Side-chain changes in a minibinder against a bacterial cupin

The target was a bacterial cupin domain-containing protein: MSVFPDIVRRLPEAGLSIDGLTIHISHSDTHEVWFLHSEAPVDYPPHAHSAQWGIVLTGEIEITMQGKRRCFAKGDSYYLPEGVEHSVKMSAGYAEIIFVNEPDFLGRTAAASRAID

The starting design was a 70-residue minibinder: SEKGPMSKENQKIFANDIVELAKQSEDSKEQLEILEIVVSQFLKRFPNGEAKESMEKLKKAIEKTKKALQ

A model of the two together, with the target as the first chain:
Amino acid sequence: MSVFPDIVRRLPEAGLSIDGLTIHISHSDTHEVWFLHSEAPVDYPPHAHSAQWGIVLTGEIEITMQGKRRCFAKGDSYYLPEGVEHSVKMSAGYAEIIFVNEPDFLGRTAAASRAID
Amino acid sequence: SEKGPMSKENQKIFANDIVELAKQSEDSKEQLEILEIVVSQFLKRFPNGEAKESMEKLKKAIEKTKKALQ
């Protein structure tokens, strides 16, 4: 079950087609805040996008960047610089909050995922 | 150069988003722990930012509420 309150769950969802992954988005003129929850494990391929700062709420995420693997768990945070290629693996039941420095990040992330390969 | 990836303007907007999340969250142990994580990481990331005072105030409110639930 989602750890997020009802006001978050009523926010628009991302249009990404990834089974078991739900992203609710608070959108503004200058940035987005993503409220991410995954019921199933996610293995997301290498991609790059605007800088983001993630805060892990539940579960674990493994981020591979420039050949190095880093694991973050509940209470940890991480930073992904703009334009740096990375891939991620999320555990089942994973949740995080992501702060992205670009207001149309969702559309760019989807396009970047299709274009990377 | 820049002190982080998020501009001072965006830091204030993000801090306000955290405050709104806190207002809409339940006063449950699980929700308060999530808020504490978010606020603490914000303060660690932006220790000298314009939103420092508002986030410290929120952190104290979270601690007070957690104590009241004991």

The binder laid two helices and its N-terminal loop against a site built mostly of target strands, including W53, I55, L57, S77, Y79 and F99, bordered by loop residues such as P5, H31 and K74. All structures and binding changes here were computed by a model, not measured. Each variant was made from the best design so far, called the template. Residues belong to the binder unless marked as the target's.

G4P replaced a loop glycine that had no steady contact with the target. Carrying it, the binder was predicted to bind better, and this variant became the template. The proline packed against target A51, Y79 and N101, while neighbouring P5 let go of target Y79. Proline probably helped by both adding nonpolar surface and stiffening the loop.

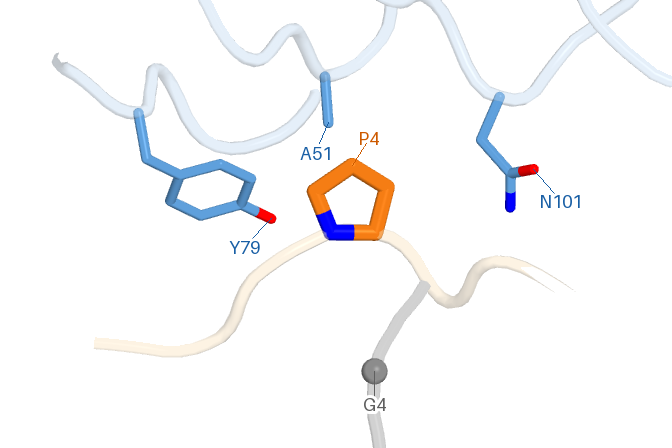
G4P beside target A51, Y79 and N101, with the old residue gray, the new one orange and the target's residues blue. Throughout, dashed lines are the polar contacts of just the one model drawn; only those that persist from model to model count as bonds in the text.

L21F enlarged a first-helix leucine that rested on target P5. Relative to the template, the modelled interaction was neither stronger nor weaker, so leucine stayed. The ring reached target V8 and F35 as well as P5, but extra contact alone brought no evident gain.

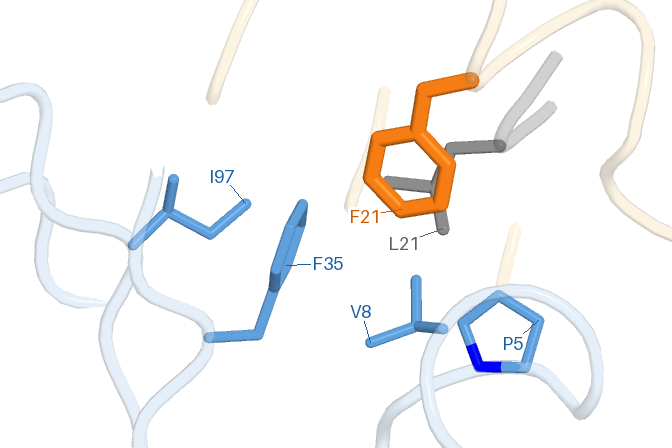
L21F with target P5, V8, F35 and I97.

M6F changed a loop methionine that lay against target F99. The prediction was better binding, and the mutation was kept. Phenylalanine packed on target W53 and Y79 instead, where a rigid ring plausibly suited the aromatic surface better than a flexible chain.

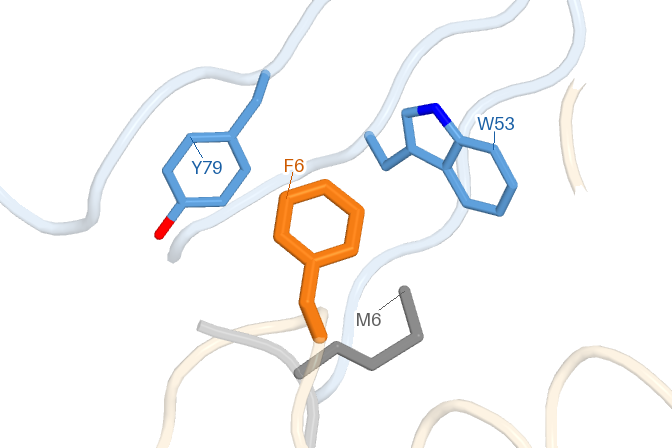
M6F with target W53 and Y79.

I13Y altered a first-helix isoleucine touching target H31. In the model, this variant outperformed the template and replaced it. Tyrosine spanned target T30 and H31, and N10 gained a hydrogen bond to target N101. A broad ring with a polar tip may suit this polar loop.

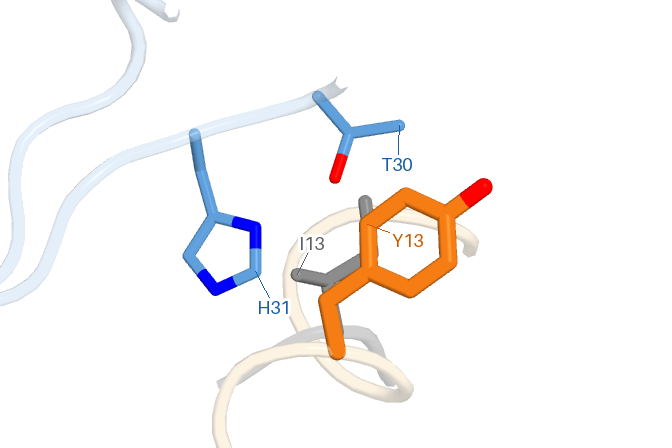
I13Y with target T30 and H31.

Q41E put a charge on the second helix, where glutamine packed on target I55 and S77 and hydrogen-bonded to S77 and the backbone of target G75. The model returned severely impaired binding, and the variant was dropped. Glutamate retained the packing and the bond to target S77, but the backbone bond vanished and the pose shifted. The likely reason is that glutamine's amide can donate a hydrogen bond to a backbone carbonyl, whereas a carboxylate cannot.

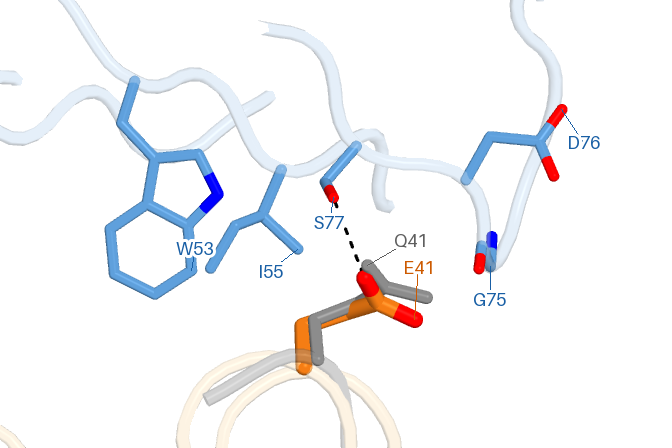
Q41E with target W53, I55, G75, D76 and S77.

N10T/Q31N/R45A changed three helical residues: N10 had bonded to target N101, Q31 had touched target P5, and R45 had lain on target W53 and Y79. With these mutations, predicted binding improved, and all three entered the template. T10 kept the hydrogen bond and added packing on target N101, N31 still touched target P5, and A45 retained only target W53. Elsewhere, E2 gained a salt bridge to target R70, P4 reached target W53, and S25 met target P5, while L21, I34 and I37 each lost some contact. Shorter side chains may have let the binder settle differently, but no single mutation could be credited.

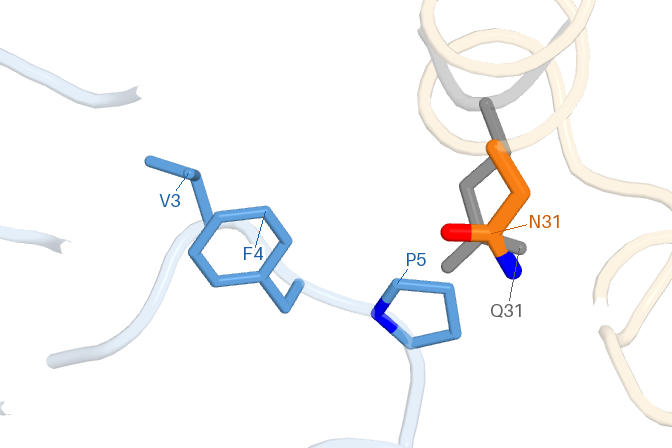
Q31N with target V3, F4 and P5.

E2N removed the charge from that loop glutamate, which also packed on target Y78 and hydrogen-bonded to the backbones of target S77 and Y79. The computed interaction was about as strong as before, and the template stood. Asparagine only grazed target S77 and Y79, suggesting that the glutamate's contacts were worth less than they appeared.

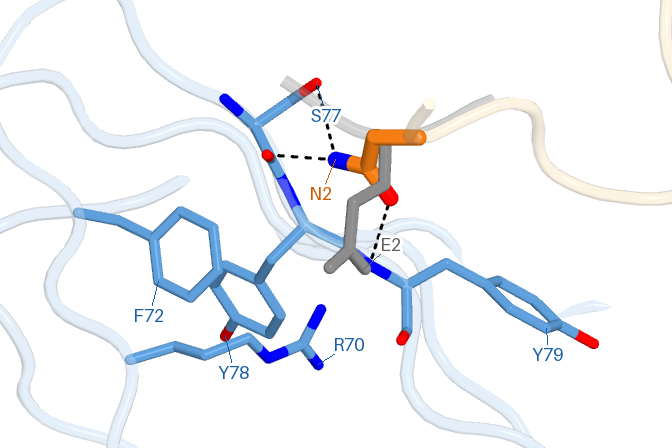
E2N with target R70, F72, S77, Y78 and Y79.

E2H/D17E/F42I changed the same glutamate along with D17, which bonded to target H31 and packed on H31 and V33, and F42, which lay on target W53. The forecast was no real change in binding, and none was adopted. H2 made no steady contact, E17 bonded to target S26 while staying on V33, and I42 still met target W53. Contacts around F6, T10 and Y13 also rearranged, so gains and losses may have cancelled.

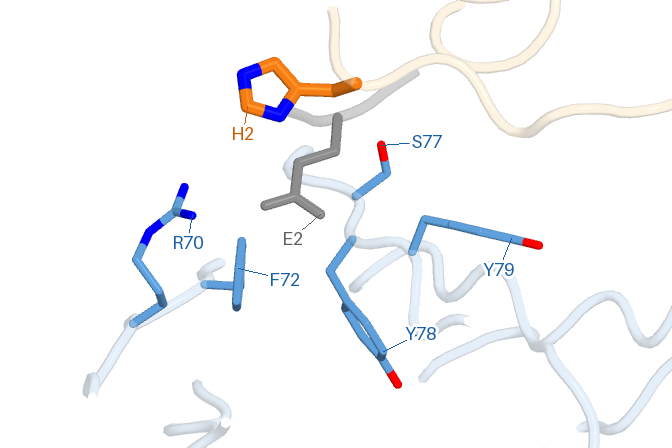
E2H with target R70, F72, S77, Y78 and Y79.

F42H altered only that second-helix phenylalanine on target W53. The variant was predicted to perform like the template and was set aside. Histidine, like isoleucine, preserved the contact, so this position appeared to accept varied side chains.

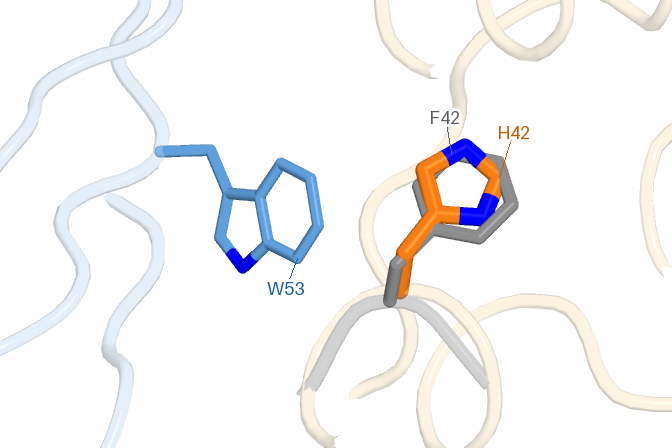
F42H with target W53.

F6Y/F14K/I37A changed F6, which touched target W53, Y79 and N101; F14, which sat among target H31, W53, F99, V100 and N101; and I37, which lay on target L57 and K74. Computed binding fell sharply, and the variant was discarded. The model could not place the binder with confidence, leaving no new contacts to interpret. A lysine in the largely nonpolar seat of F14 was a plausible cause, though the other mutations could have contributed.

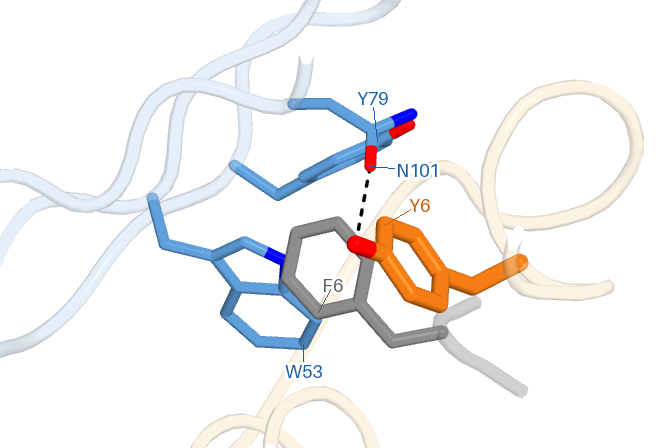
F6Y with target W53, Y79 and N101.

S25A removed the hydroxyl from a serine between the helices that touched target P5. Carrying it, the binder was essentially unchanged in predicted binding, and serine stayed. Alanine made the same contact, so the hydroxyl seemed dispensable.

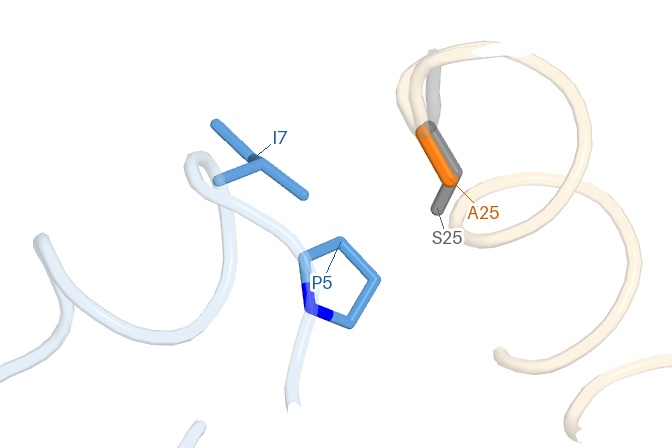
S25A with target P5 and I7.

S25E gave the same serine's position a longer, charged side chain. Relative to the template, the modelled interaction was weaker, and the mutation was rejected. Glutamate scarcely reached target P5, and E2 lost its salt bridge, though that loss had been tolerated before. Since serine and alanine both fitted, size or charge was the likelier problem, especially with E26 already close to the acidic target D6.

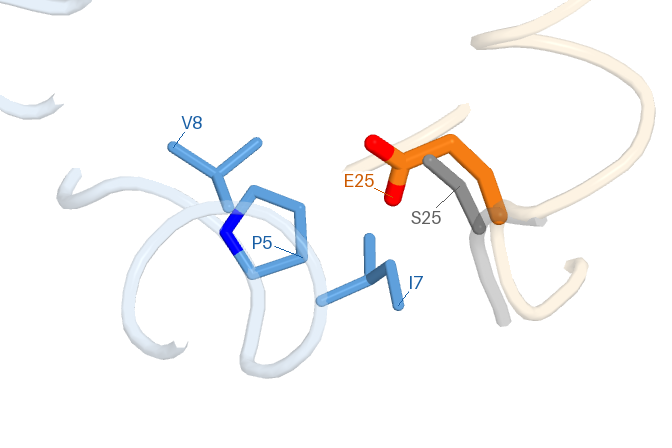
S25E with target P5, I7 and V8.

P4G/D27P/Q41I removed the proline on target W53 and Y79, changed a loop aspartate with no steady contact, and replaced the glutamine bonded to target G75 and S77. The prediction was much worse binding, so the template remained. G4 only brushed target Y79, and P27 made no steady contact. I41 packed broadly and V38 reached target I55, but the glutamine's hydrogen bonds were gone. Earlier single mutations made positions 4 and 41 both suspect, without settling their shares.

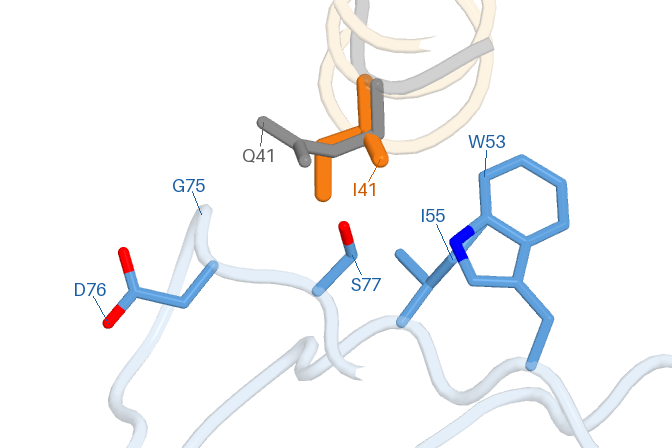
Q41I with target W53, I55, G75, D76 and S77.

E2D/L21R/I34V shortened the glutamate paired with target R70, replaced a leucine now only skimming target I7, V8, F35 and I97, and trimmed an isoleucine on target L57. In the model, the variant underperformed the template and was not kept. D2 held only the salt bridge, R21 bonded to target S26 and packed on F35, and V34 stayed on target L57. Y13, D17 and S25 each lost packing. Arginine may have disturbed a nonpolar patch, but its effect was not isolated.

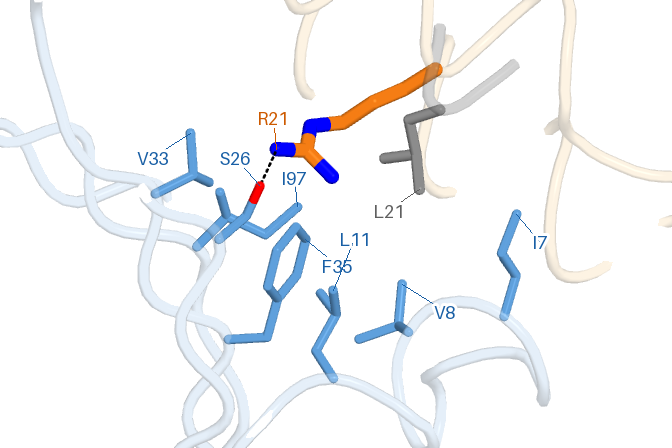
L21R with target I7, V8, S26, V33, F35 and I97.

F14R replaced just the first-helix ring nestled against target W53, F99 and their neighbours. The model gave greatly impaired binding, and phenylalanine was retained. As in the variant containing F14K, no reliable pose emerged. Both results fitted the idea that this site needed nonpolar bulk and tolerated positive charge poorly.

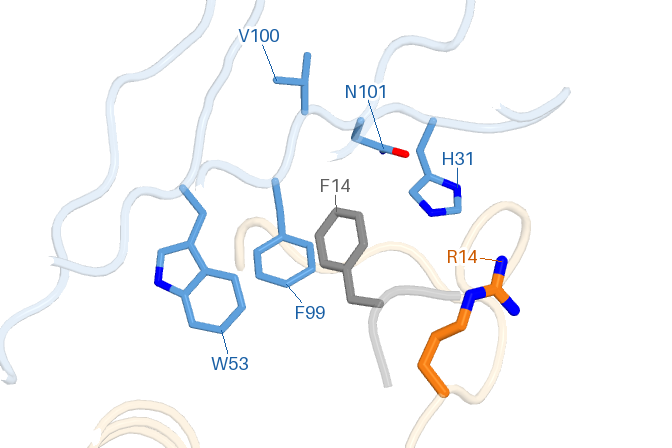
F14R, laid onto the template's pose, with target H31, W53, F99, V100 and N101.

E2M exchanged the glutamate contacting target R70 and S77 through Y79 for a nonpolar chain. With it, expected binding was unchanged, as was the template. Methionine made only glancing contact with target R70 and Y79, again suggesting that the salt bridge was optional.

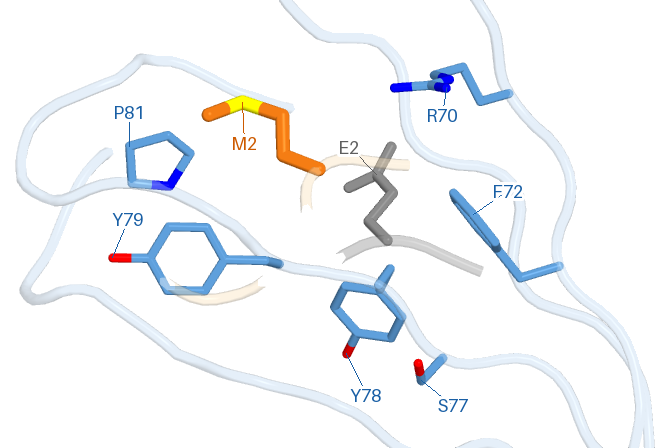
E2M with target R70, F72, S77, Y78, Y79 and P81.

The best design overall carried G4P/M6F/N10T/I13Y/Q31N/R45A. It was predicted to bind far better than the starting design, with a confidently modelled interface.

Its sequence was: SEKPPFSKETQKYFANDIVELAKQSEDSKENLEILEIVVSQFLKAFPNGEAKESMEKLKKAIEKTKKALQ

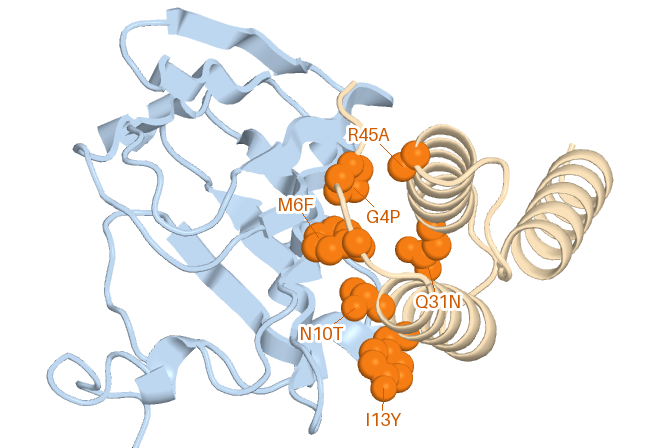
The final complex, with the target pale blue, the binder pale orange and the side chains that differ from the start as orange spheres.

For this target, the predictions favored nonpolar rings against the aromatic surface of target W53, Y79 and F99: proline at binder position 4 and phenylalanine at 6 and 14. They also favored tyrosine at 13 beside target T30 and H31, and glutamine at 41, whose amide could bond to target G75 and S77. T10, N31 and A45 were supported only as a set. Position 25 suited a small residue, while positions 2 and 42 were permissive and a ring at 21 added nothing evident. The choices to avoid were positive charge at 14, glutamate at 25 or 41, glycine at 4 and, less certainly, isoleucine at 41 or arginine at 21.